The binder covers two neighboring areas on translocon-associated protein subunit beta from jawed vertebrates. One is a helical stretch rich in phenylalanine and leucine, and the other is a patch of strands and loops displaying arginine and tyrosine. All structures and binding effects here are computed, and none has been tested by experiment.

Target sequence: MKLLLLVFLGVFSSVHCEEGARLLASKALLNRYAVEGRDLTLQYNIYNVGSSAALDVELSDDSFPPEDFGIVSGMLNVKWDRIAPASNVSHTVVLRPLKAGYFNFTSATITYLVQEGGQVVVGFTSAPGQGGILAQREFDRRFSPHFVSNLEFTLTPNFHNWE

Starting binder, a 93-residue minibinder: SFEEMLKALKKALEYVKQNPLSKEQHKQLFLLFKDYMIDNGASEDDIKELEKIYEENKDKGDLVAIKMLEYHIDWAKRDQKKMDKKYGLFPNQ

Structure prediction before any mutation:
């Protein structure tokens, strides 16, 4: 009885020690289009799916060079002292693209400690993927209210708004 | 936005079914749709189809406006799919 209990506890403890902190991270764009000169909203989410807290968590995204993107709000480098097990944190950044053209939206890097004084673990967010940054002039032309108002005027020239 | 334009086109379609238009209004609709399509890179075949609809129906009362509106709604949906494929971020892929 006591010897079998000690062996069972030893095996059980070994299984539990194999799972520490483990972060899953995502990077998402919240706009339908990226447009030169207009706000582009990024959202990062980090979830600790492990059994212990992640320590000294750092998110870093260097895929947005300052010559190509202005920062309207938020930061591209963020720290959390601790992310508890089964916890989720999020961070929002608003950028403003400075140039139109083709762009590949890549992963951000996360780093963290599984335990105090341990080795740094390196991970990556999901990547939003390939896309394009639409020129402001083209966006304004295509999504301007002028077409709708011209349609209304053509059908009802003495009536600016129709039901 | 595309949704606002589509809503306006569908509203215009219902309006034309209930309210007579002049031949001049039919011509102005044709020019409005043609100019918008050209400005947004419509193919020659797409523009010729709009021209064909106008010419074949211009003496059929308001049917010409109905057919042009139905065509432009279809073309606008196809153009929006092209825009989303080239520039779309939502949902992100």
């Amino acid at each position: 009885m006591k010897l079998l209990l000690l062996v069972f506890l030893g095996v059980f403890s070994s299984v539990h020690c194999e799972e520490g902190a483990r972060l899953l991270a995502s990077k998402a764009l919240l706009n339908r289009y990226a447009v030169e000169g207009r706000d582009l909203t990024l959202q990062y989410n980090i979830y600790n799916v492990g059994s212990s807290a992640a320590l000294d968590v750092e998110l870093s995204d260097d895929s947005f060079p300052p010559e190509d993107f202005g920062i309207v709000s938020g930061m591209l480098n963020v720290k959390w002292d601790r992310i508890a097990p089964a916890s989720n944190v999020s961070h929002t950044v608003v950028l403003r693209p400075l140039k139109a053209g083709y762009f590949n939206f890549t992963s951000a890097t996360i780093t963290y400690l599984v335990q105090e004084g341990g080795q740094v673990v390196v991970g990556f967010t999901s990547a939003p993927g390939q896309g394009g940054i639409l020129a402001q002039r083209e966006f304004d032309r295509r999504f301007s209210p002028h077409f709708v108002s011209n349609l209304e005027f053509t059908l009802t020239p003495n009536f600016h708004n129709w039901e | 936005s595309f949704e606002e334009m589509l809503k306006a086109l569908k509203k215009a379609l219902e309006y034309v079914k209930q309210n007579p238009l002049s031949k001049e209004q039919h011509k102005q609709l044709f020019l409005l749709f043609k100019d918008y399509m050209i400005d947004n890179g419509a193919s020659e075949d797409d523009i010729k189809e709009l021209e064909k609809i106008y010419e074949e129906n211009k003496d059929k009362g308001d049917l010409v406006a109905i057919k042009m509106l139905e065509y432009h709604i279809d073309w606008a949906k196809r153009d929006q799919k092209k825009m989303d494929k080239k520039y779309g971020l939502f949902p992100n892929q």

The binder's first two helices lie along the target's Phe147, Leu151 and Leu155, while its fourth helix and the following loop meet the target's Arg32, Tyr33 and Arg142. Each candidate makes one substitution in the incumbent, the best design so far, and is compared with it.

## Candidate 1: Q28R

Gln28, in the binder's second helix, grazes the target's Thr154. If Q28R were adopted, would it be worth keeping for binding?

Result: Not especially; predicted binding barely changes, and the starting design remains the incumbent. Arginine also only grazes Thr154, while the binder's Met83 gains contact with the target's Tyr33. The added charge apparently finds no partner.

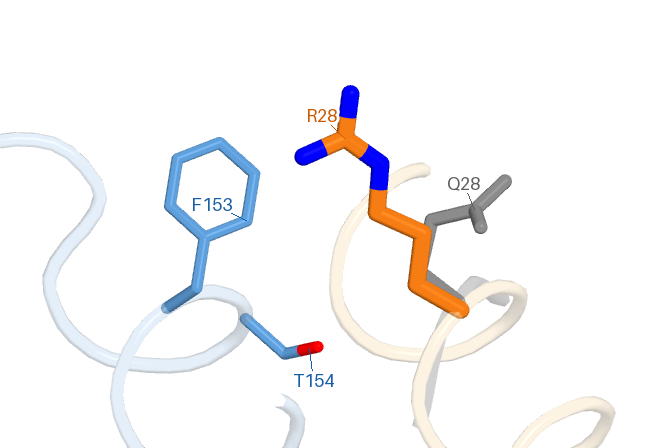
Q28R beside the target's Phe153 and Thr154, with the old side chain in gray, the new one in orange and target residues in blue. Each close-up shows one of several predicted models, with close polar atoms joined by dashes; some don't hold up in repeat predictions, and the text doesn't count them.

## Candidate 2: H72M

His72, in the binder's fourth helix, lightly touches the target's Phe147. Can one order H72M without worrying about losing binding?

Result: Yes, binding is predicted to hold steady, and the incumbent stays. Methionine makes no lasting contact with the target, though the binder's Met83 again reaches the target's Tyr33. The histidine's light touch seems dispensable.

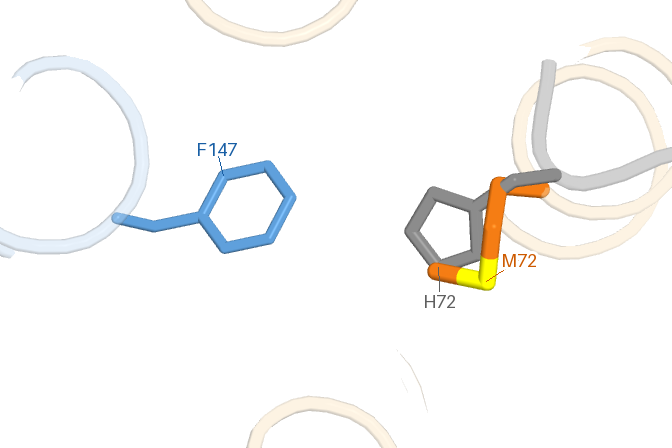
H72M near the target's Phe147.

## Candidate 3: K7S

Lys7, in the binder's first helix, has no consistent contact with the target. Will K7S let the binder engage more strongly?

Result: No, it is expected to engage about as strongly, so Lys7 stays. Serine makes no contact either, which probably explains why the lost length and charge matter so little.

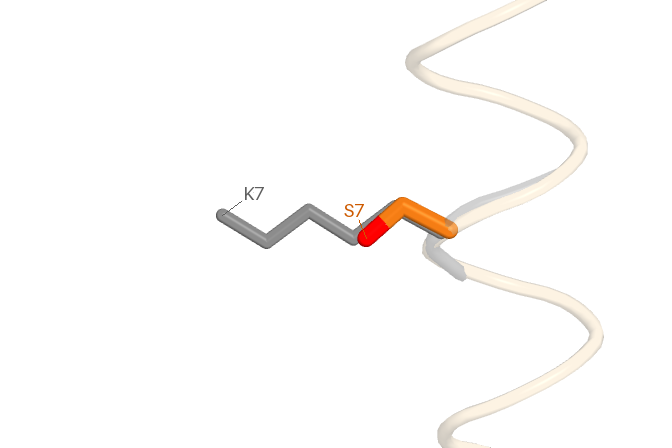
K7S, with no target residue near enough to be drawn.

## Candidate 4: F90N

Phe90, in the binder's C-terminal loop, brushes the target's Asn31 and Arg32. Is binding impaired by F90N?

Result: Not at all; predicted binding is enhanced, and this candidate becomes the incumbent. Asn90 forms a hydrogen bond to the backbone of the target's Leu29. A small amide that pairs with the backbone likely suits this spot better than a large nonpolar ring with little to rest against.

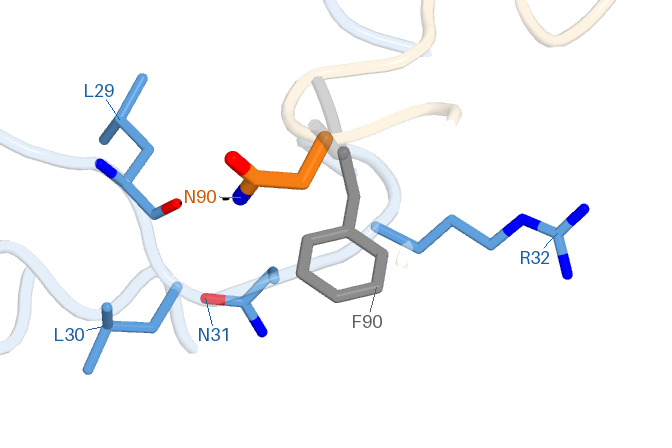
F90N beside the target's Leu29, Leu30, Asn31 and Arg32.

## Candidate 5: L89A

The binder's Leu89, in the same loop, nestles among the target's Leu29, Asn31, Arg32, Tyr33, Ala34 and Phe105, and forms a backbone-to-backbone hydrogen bond with Arg32. Does L89A make the binder stickier?

Result: No, it is predicted to be less sticky, and Leu89 stays. Alanine keeps the backbone bond and the contacts with Leu29 and Tyr33 but loses the remaining packing. The binder's Asp39 also stops resting against the target's Arg141. A methyl group is probably too small to fill the space that leucine occupies.

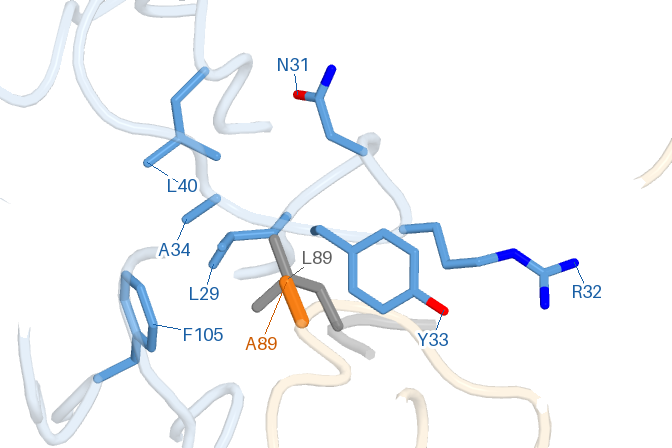
L89A among the target's Leu29, Asn31, Arg32, Tyr33, Ala34, Leu40 and Phe105.

## Candidate 6: A76V

Ala76, in the binder's fourth helix, makes no regular contact with the target. Would A76V be worth keeping for binding?

Result: Yes, modeled binding improves, and the incumbent now carries F90N+A76V. Valine makes no direct contact either. Elsewhere, the binder's Phe2 settles against the target's Tyr33 and Phe143, its Gln93 gains a backbone hydrogen bond to the target's Arg32, and its Gln80 loses a hydrogen bond to Tyr33. The larger side chain may adjust the binder's own packing and so reposition these residues.

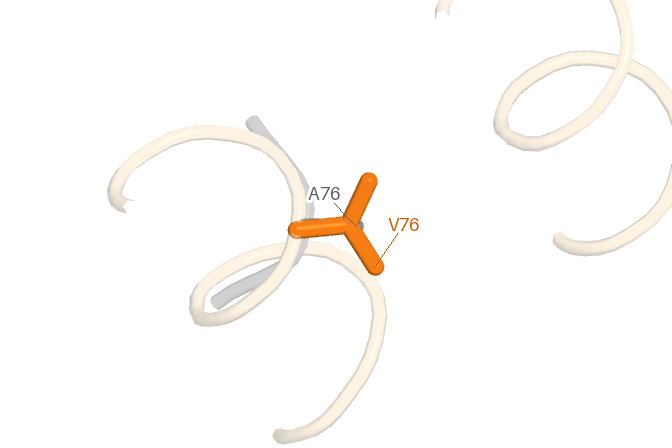
A76V, with no target residue close enough to appear.

## Candidate 7: H72Q

The binder's His72 still just reaches the target's Phe147. Can H72Q be ordered without fear of losing binding?

Result: Yes, predicted binding holds steady, and the incumbent is unchanged. Glutamine grazes Phe147 much as histidine does. The bond from the binder's Gln93 to the target's Arg32 disappears without evident cost, suggesting that it contributes little.

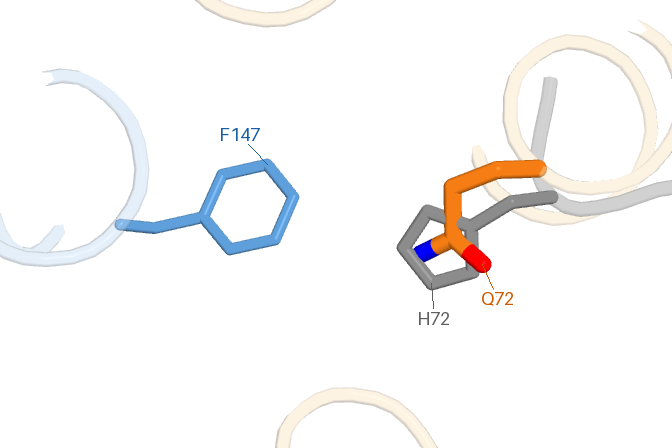
H72Q next to the target's Phe147.

## Candidate 8: G88Q

Gly88, just past the binder's fourth helix, skims the target's Arg32 and Tyr33. Will G88Q let the binder engage more strongly?

Result: No, less strongly according to the prediction, so Gly88 stays. Glutamine rests against Arg32, and the binder's Gln80 regains its bond to Tyr33. However, the binder's Phe2 leaves the target's Tyr33 and Phe143, and its Leu89 loses the target's Asn31. Glycine permits backbone angles that other residues resist, and the loop may need these to seat Leu89.

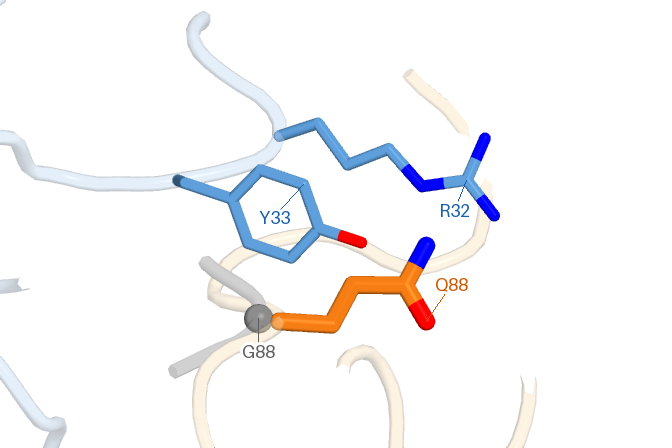
G88Q beside the target's Arg32 and Tyr33.

## Candidate 9: D84E

Asp84, in the binder's fourth helix, forms a salt bridge with the target's Arg32 and a hydrogen bond with its Tyr33. Is binding impaired by D84E?

Result: Yes, predicted binding is impaired, and Asp84 stays. Glutamate keeps both interactions and also leans on Tyr33, but the binder's Phe2 loses that ring and its Gln93 loses the bond to Arg32. With charge conserved, the extra methylene group is the likely problem, perhaps disturbing the fit around Tyr33.

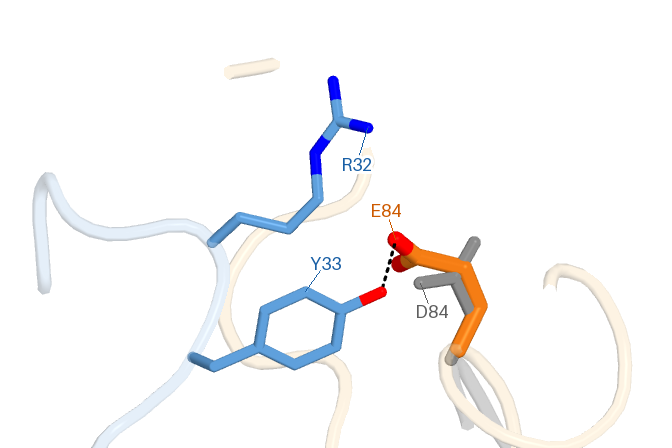
D84E with the target's Arg32 and Tyr33.

## Candidate 10: H72Y

The binder's His72 sits at the fringe of the target's Phe147. Does H72Y make the binder stickier?

Result: No, it is modeled as less sticky and is dropped. Tyrosine does lie against Phe147, and the binder's Gln80 bonds to the target's Tyr33. Yet the binder's Phe2 loses the target's Tyr33 and Phe143, and its Gln93 lets go of the target's Arg32. Since methionine and glutamine are tolerated here, the bulkier, rigid ring may push the binder out of its favored position.

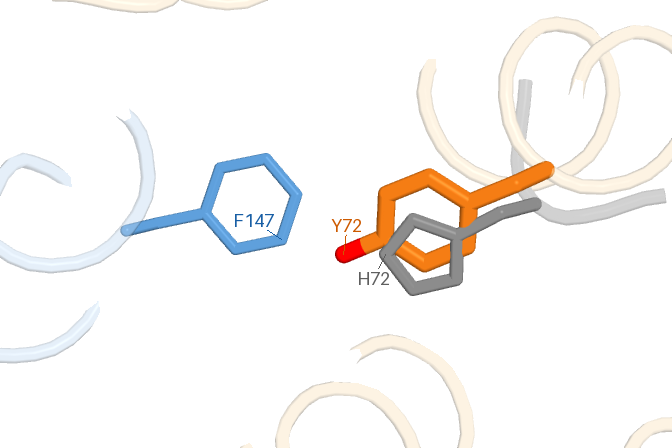
H72Y alongside the target's Phe147.

## Candidate 11: D84S

The carboxylate of the binder's Asp84 links the target's Arg32 and Tyr33. If D84S were adopted, would it be worth keeping?

Result: No, predicted binding declines sharply, and the incumbent stands. Serine loses both interactions and merely brushes Tyr33. The binder's Gln80 bonds to Tyr33, but its Phe2 loses the target's Tyr33 and Phe143, and its Tyr36 loses a hydrogen bond to the backbone of the target's Arg142. Read alongside glutamate, this suggests that the negative charge matters greatly and that aspartate's length places it best.

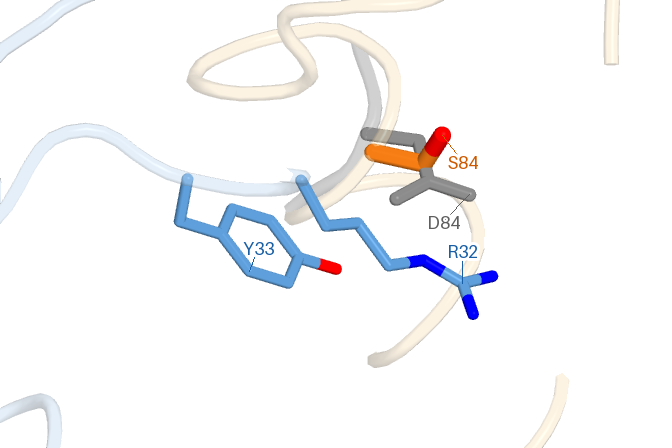
D84S facing the target's Arg32 and Tyr33.

## Candidate 12: Q80E

In the incumbent, the binder's Gln80, one helical turn from Asp84, only grazes the target's Arg32 and Tyr33. Can one order Q80E without worrying about losing binding?

Result: Yes, binding is predicted to improve, and the incumbent becomes F90N+A76V+Q80E. Glutamate lies against Arg32 and forms a salt bridge with it, while the binder's Gln93 loses its bond to that arginine. The side chain keeps nearly the same shape, so the gain probably comes from adding negative charge beside a positive group.

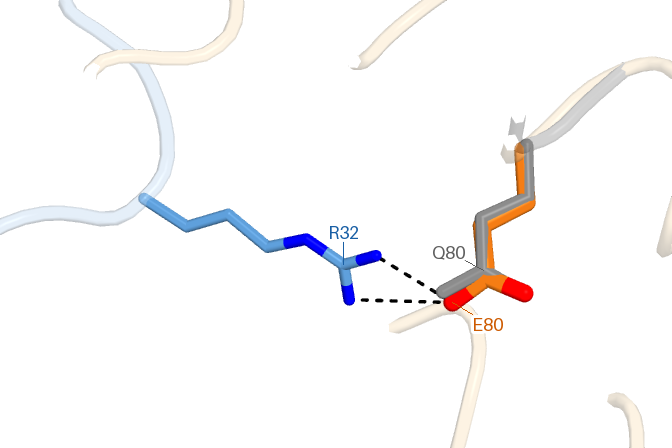
Q80E next to the target's Arg32.

## Candidate 13: K85A

Lys85, in the binder's fourth helix, has no persistent contact with the target. Will K85A let the binder engage more strongly?

Result: No, about as strongly in the prediction, and Lys85 stays. Alanine is likewise out of contact, although the binder's Met5 picks up the target's Phe143. Removing a positive charge apparently brings little when it lies off the interface.

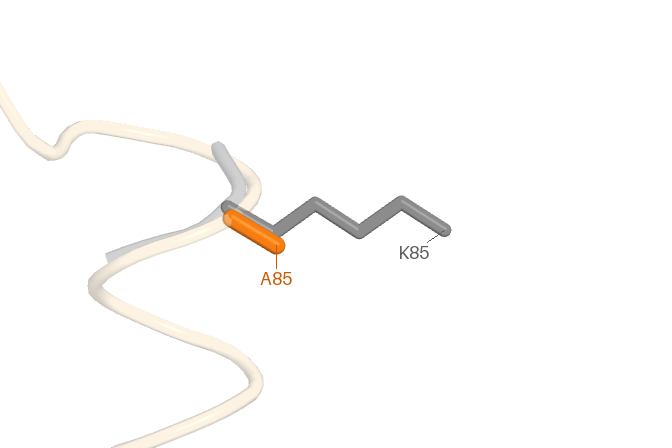
K85A, with no target residue within drawing range.

## Candidate 14: K86E

The binder's Lys86, near the end of the fourth helix, skims the target's Gly131 and Gly132. Is binding impaired by K86E?

Result: No, predicted binding is preserved, and the incumbent stays. Glutamate just brushes Gly132. These glycines offer no charged partner, which likely explains why either charge serves.

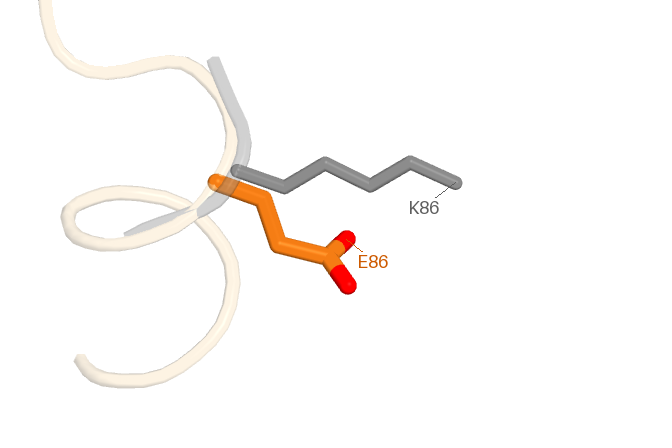
K86E, with no target residue close enough to be shown.

## Candidate 15: M5L

Met5, in the binder's first helix, rests against the target's Phe147. Does M5L make the binder stickier?

Result: No, it is expected to be about equally sticky, and Met5 stays. Leucine keeps the Phe147 contact. The binder's Asn40 gains packing against the target's Arg141, while its Leu9 loses the target's Leu151. Either nonpolar side chain seems able to cover the ring.

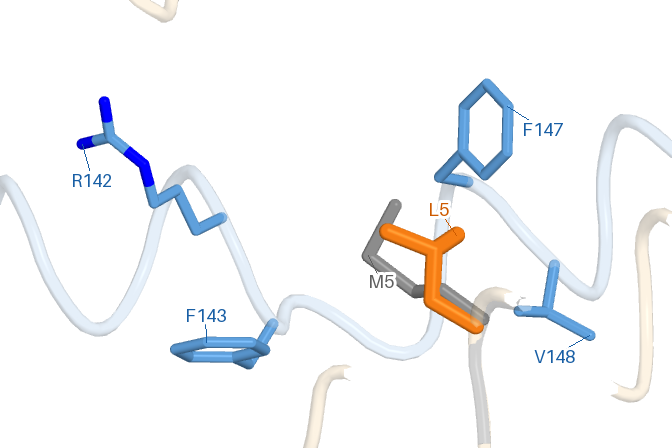
M5L near the target's Arg142, Phe143, Phe147 and Val148.

## Candidate 16: F2W

The binder's Phe2, at the start of the first helix, lies against the target's Tyr33, Arg142 and Phe143. Would F2W be worth keeping for binding?

Result: Not especially; computed binding barely changes, so Phe2 stays. Tryptophan retains Arg142 and Phe143, reaches the target's Arg32, and trades packing against Tyr33 for a hydrogen bond to it. The binder's Asn40 also meets the target's Arg141. The site appears to accept either aromatic ring.

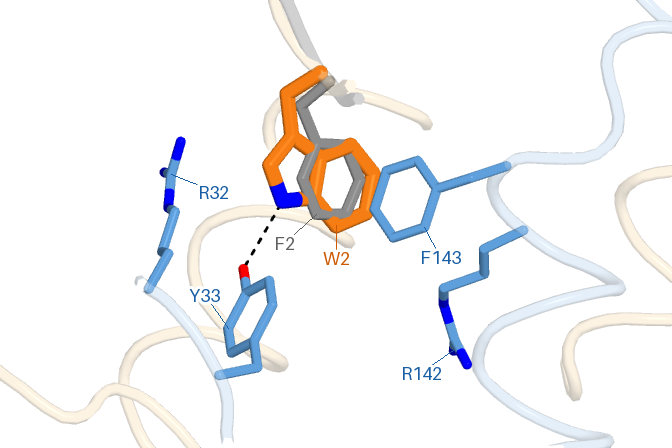
F2W among the target's Arg32, Tyr33, Arg142 and Phe143.

## Candidate 17: E3A

Glu3, in the binder's first helix, forms a salt bridge with the target's Arg32 in the starting design but has no stable contact in the incumbent. Can E3A be ordered without fear of losing binding?

Result: Yes, binding is predicted to hold steady, and the incumbent is retained. Alanine makes no contact either. With the binder's Glu80 and Asp84 already pairing with Arg32, Glu3 is probably redundant.

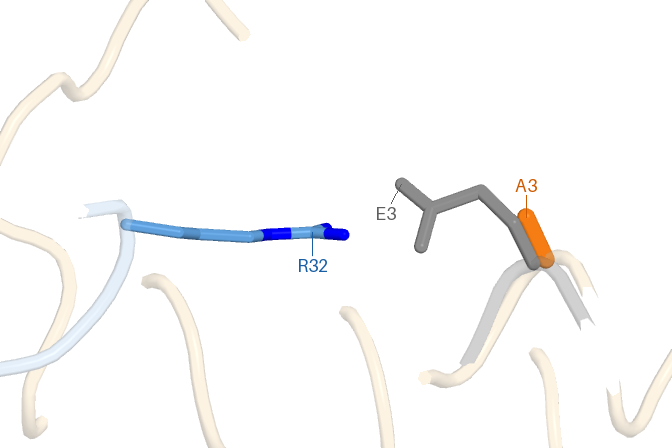
E3A near the target's Arg32.

## Candidate 18: V16A

Val16, in the binder's first helix, lightly touches the target's Leu155. Will V16A let the binder engage more strongly?

Result: No, predicted binding is about as strong, and Val16 stays. Alanine loses the touch, presumably at little cost because the binder's Tyr15, Leu21 and Leu29 already cover Leu155.

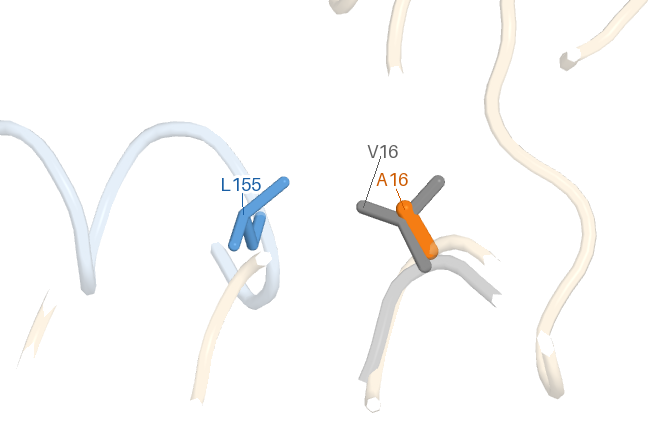
V16A beside the target's Leu155.

## What the target asks of a binder

The best design carries F90N+A76V+Q80E. Its predicted binding is far better than that of the starting design, and its interface is modeled with confidence.

Final sequence: SFEEMLKALKKALEYVKQNPLSKEQHKQLFLLFKDYMIDNGASEDDIKELEKIYEENKDKGDLVAIKMLEYHIDWVKRDEKKMDKKYGLNPNQ

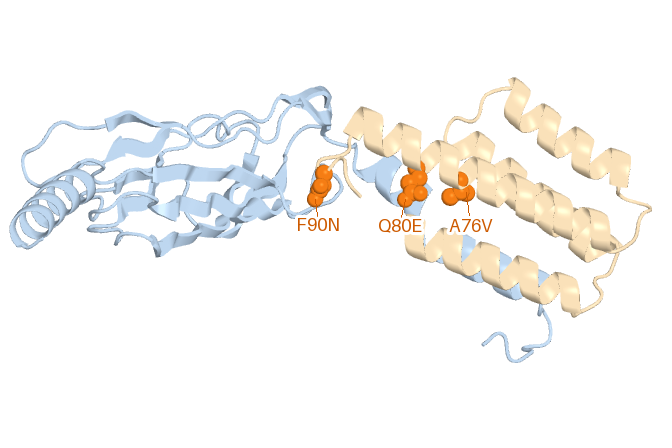
The whole final complex, with the target in pale blue, the binder in pale orange and the side chains that differ from the start as orange spheres.

The predictions favor a nonpolar face over the target's Phe147, Val148, Leu151 and Leu155. The binder supplies it with Met5, Ala8, Leu9, Ala12, Tyr15, Leu21, Leu29, Leu32, Phe33 and Tyr36. Of these, only position 5 is varied, and leucine serves equally well there. The binder's Asp79 pairs with the target's Arg142, and its Met83 and Tyr87 cover the target's Tyr33 and Leu134, though these roles also go unprobed.

The clearest predicted preferences lie around the target's Arg32 and Tyr33. On the binder, they call for glutamate at 80 and aspartate at 84 to pair with the arginine, glycine at 88, leucine at 89 to fill the adjoining hollow, and asparagine at 90 to reach the target's backbone. Phenylalanine or tryptophan suits position 2, and valine at 76 appears to help indirectly.

The predictions argue most strongly against removing the charge at binder position 84. They also disfavor lengthening that side chain, shrinking Leu89, and placing glutamine at 88 or tyrosine at 72. The substitutions tried at peripheral positions 3, 7, 16, 28, 85 and 86 make little difference. An added contact is favored only if the surrounding fit survives, so check what a substitution displaces as well as what it touches.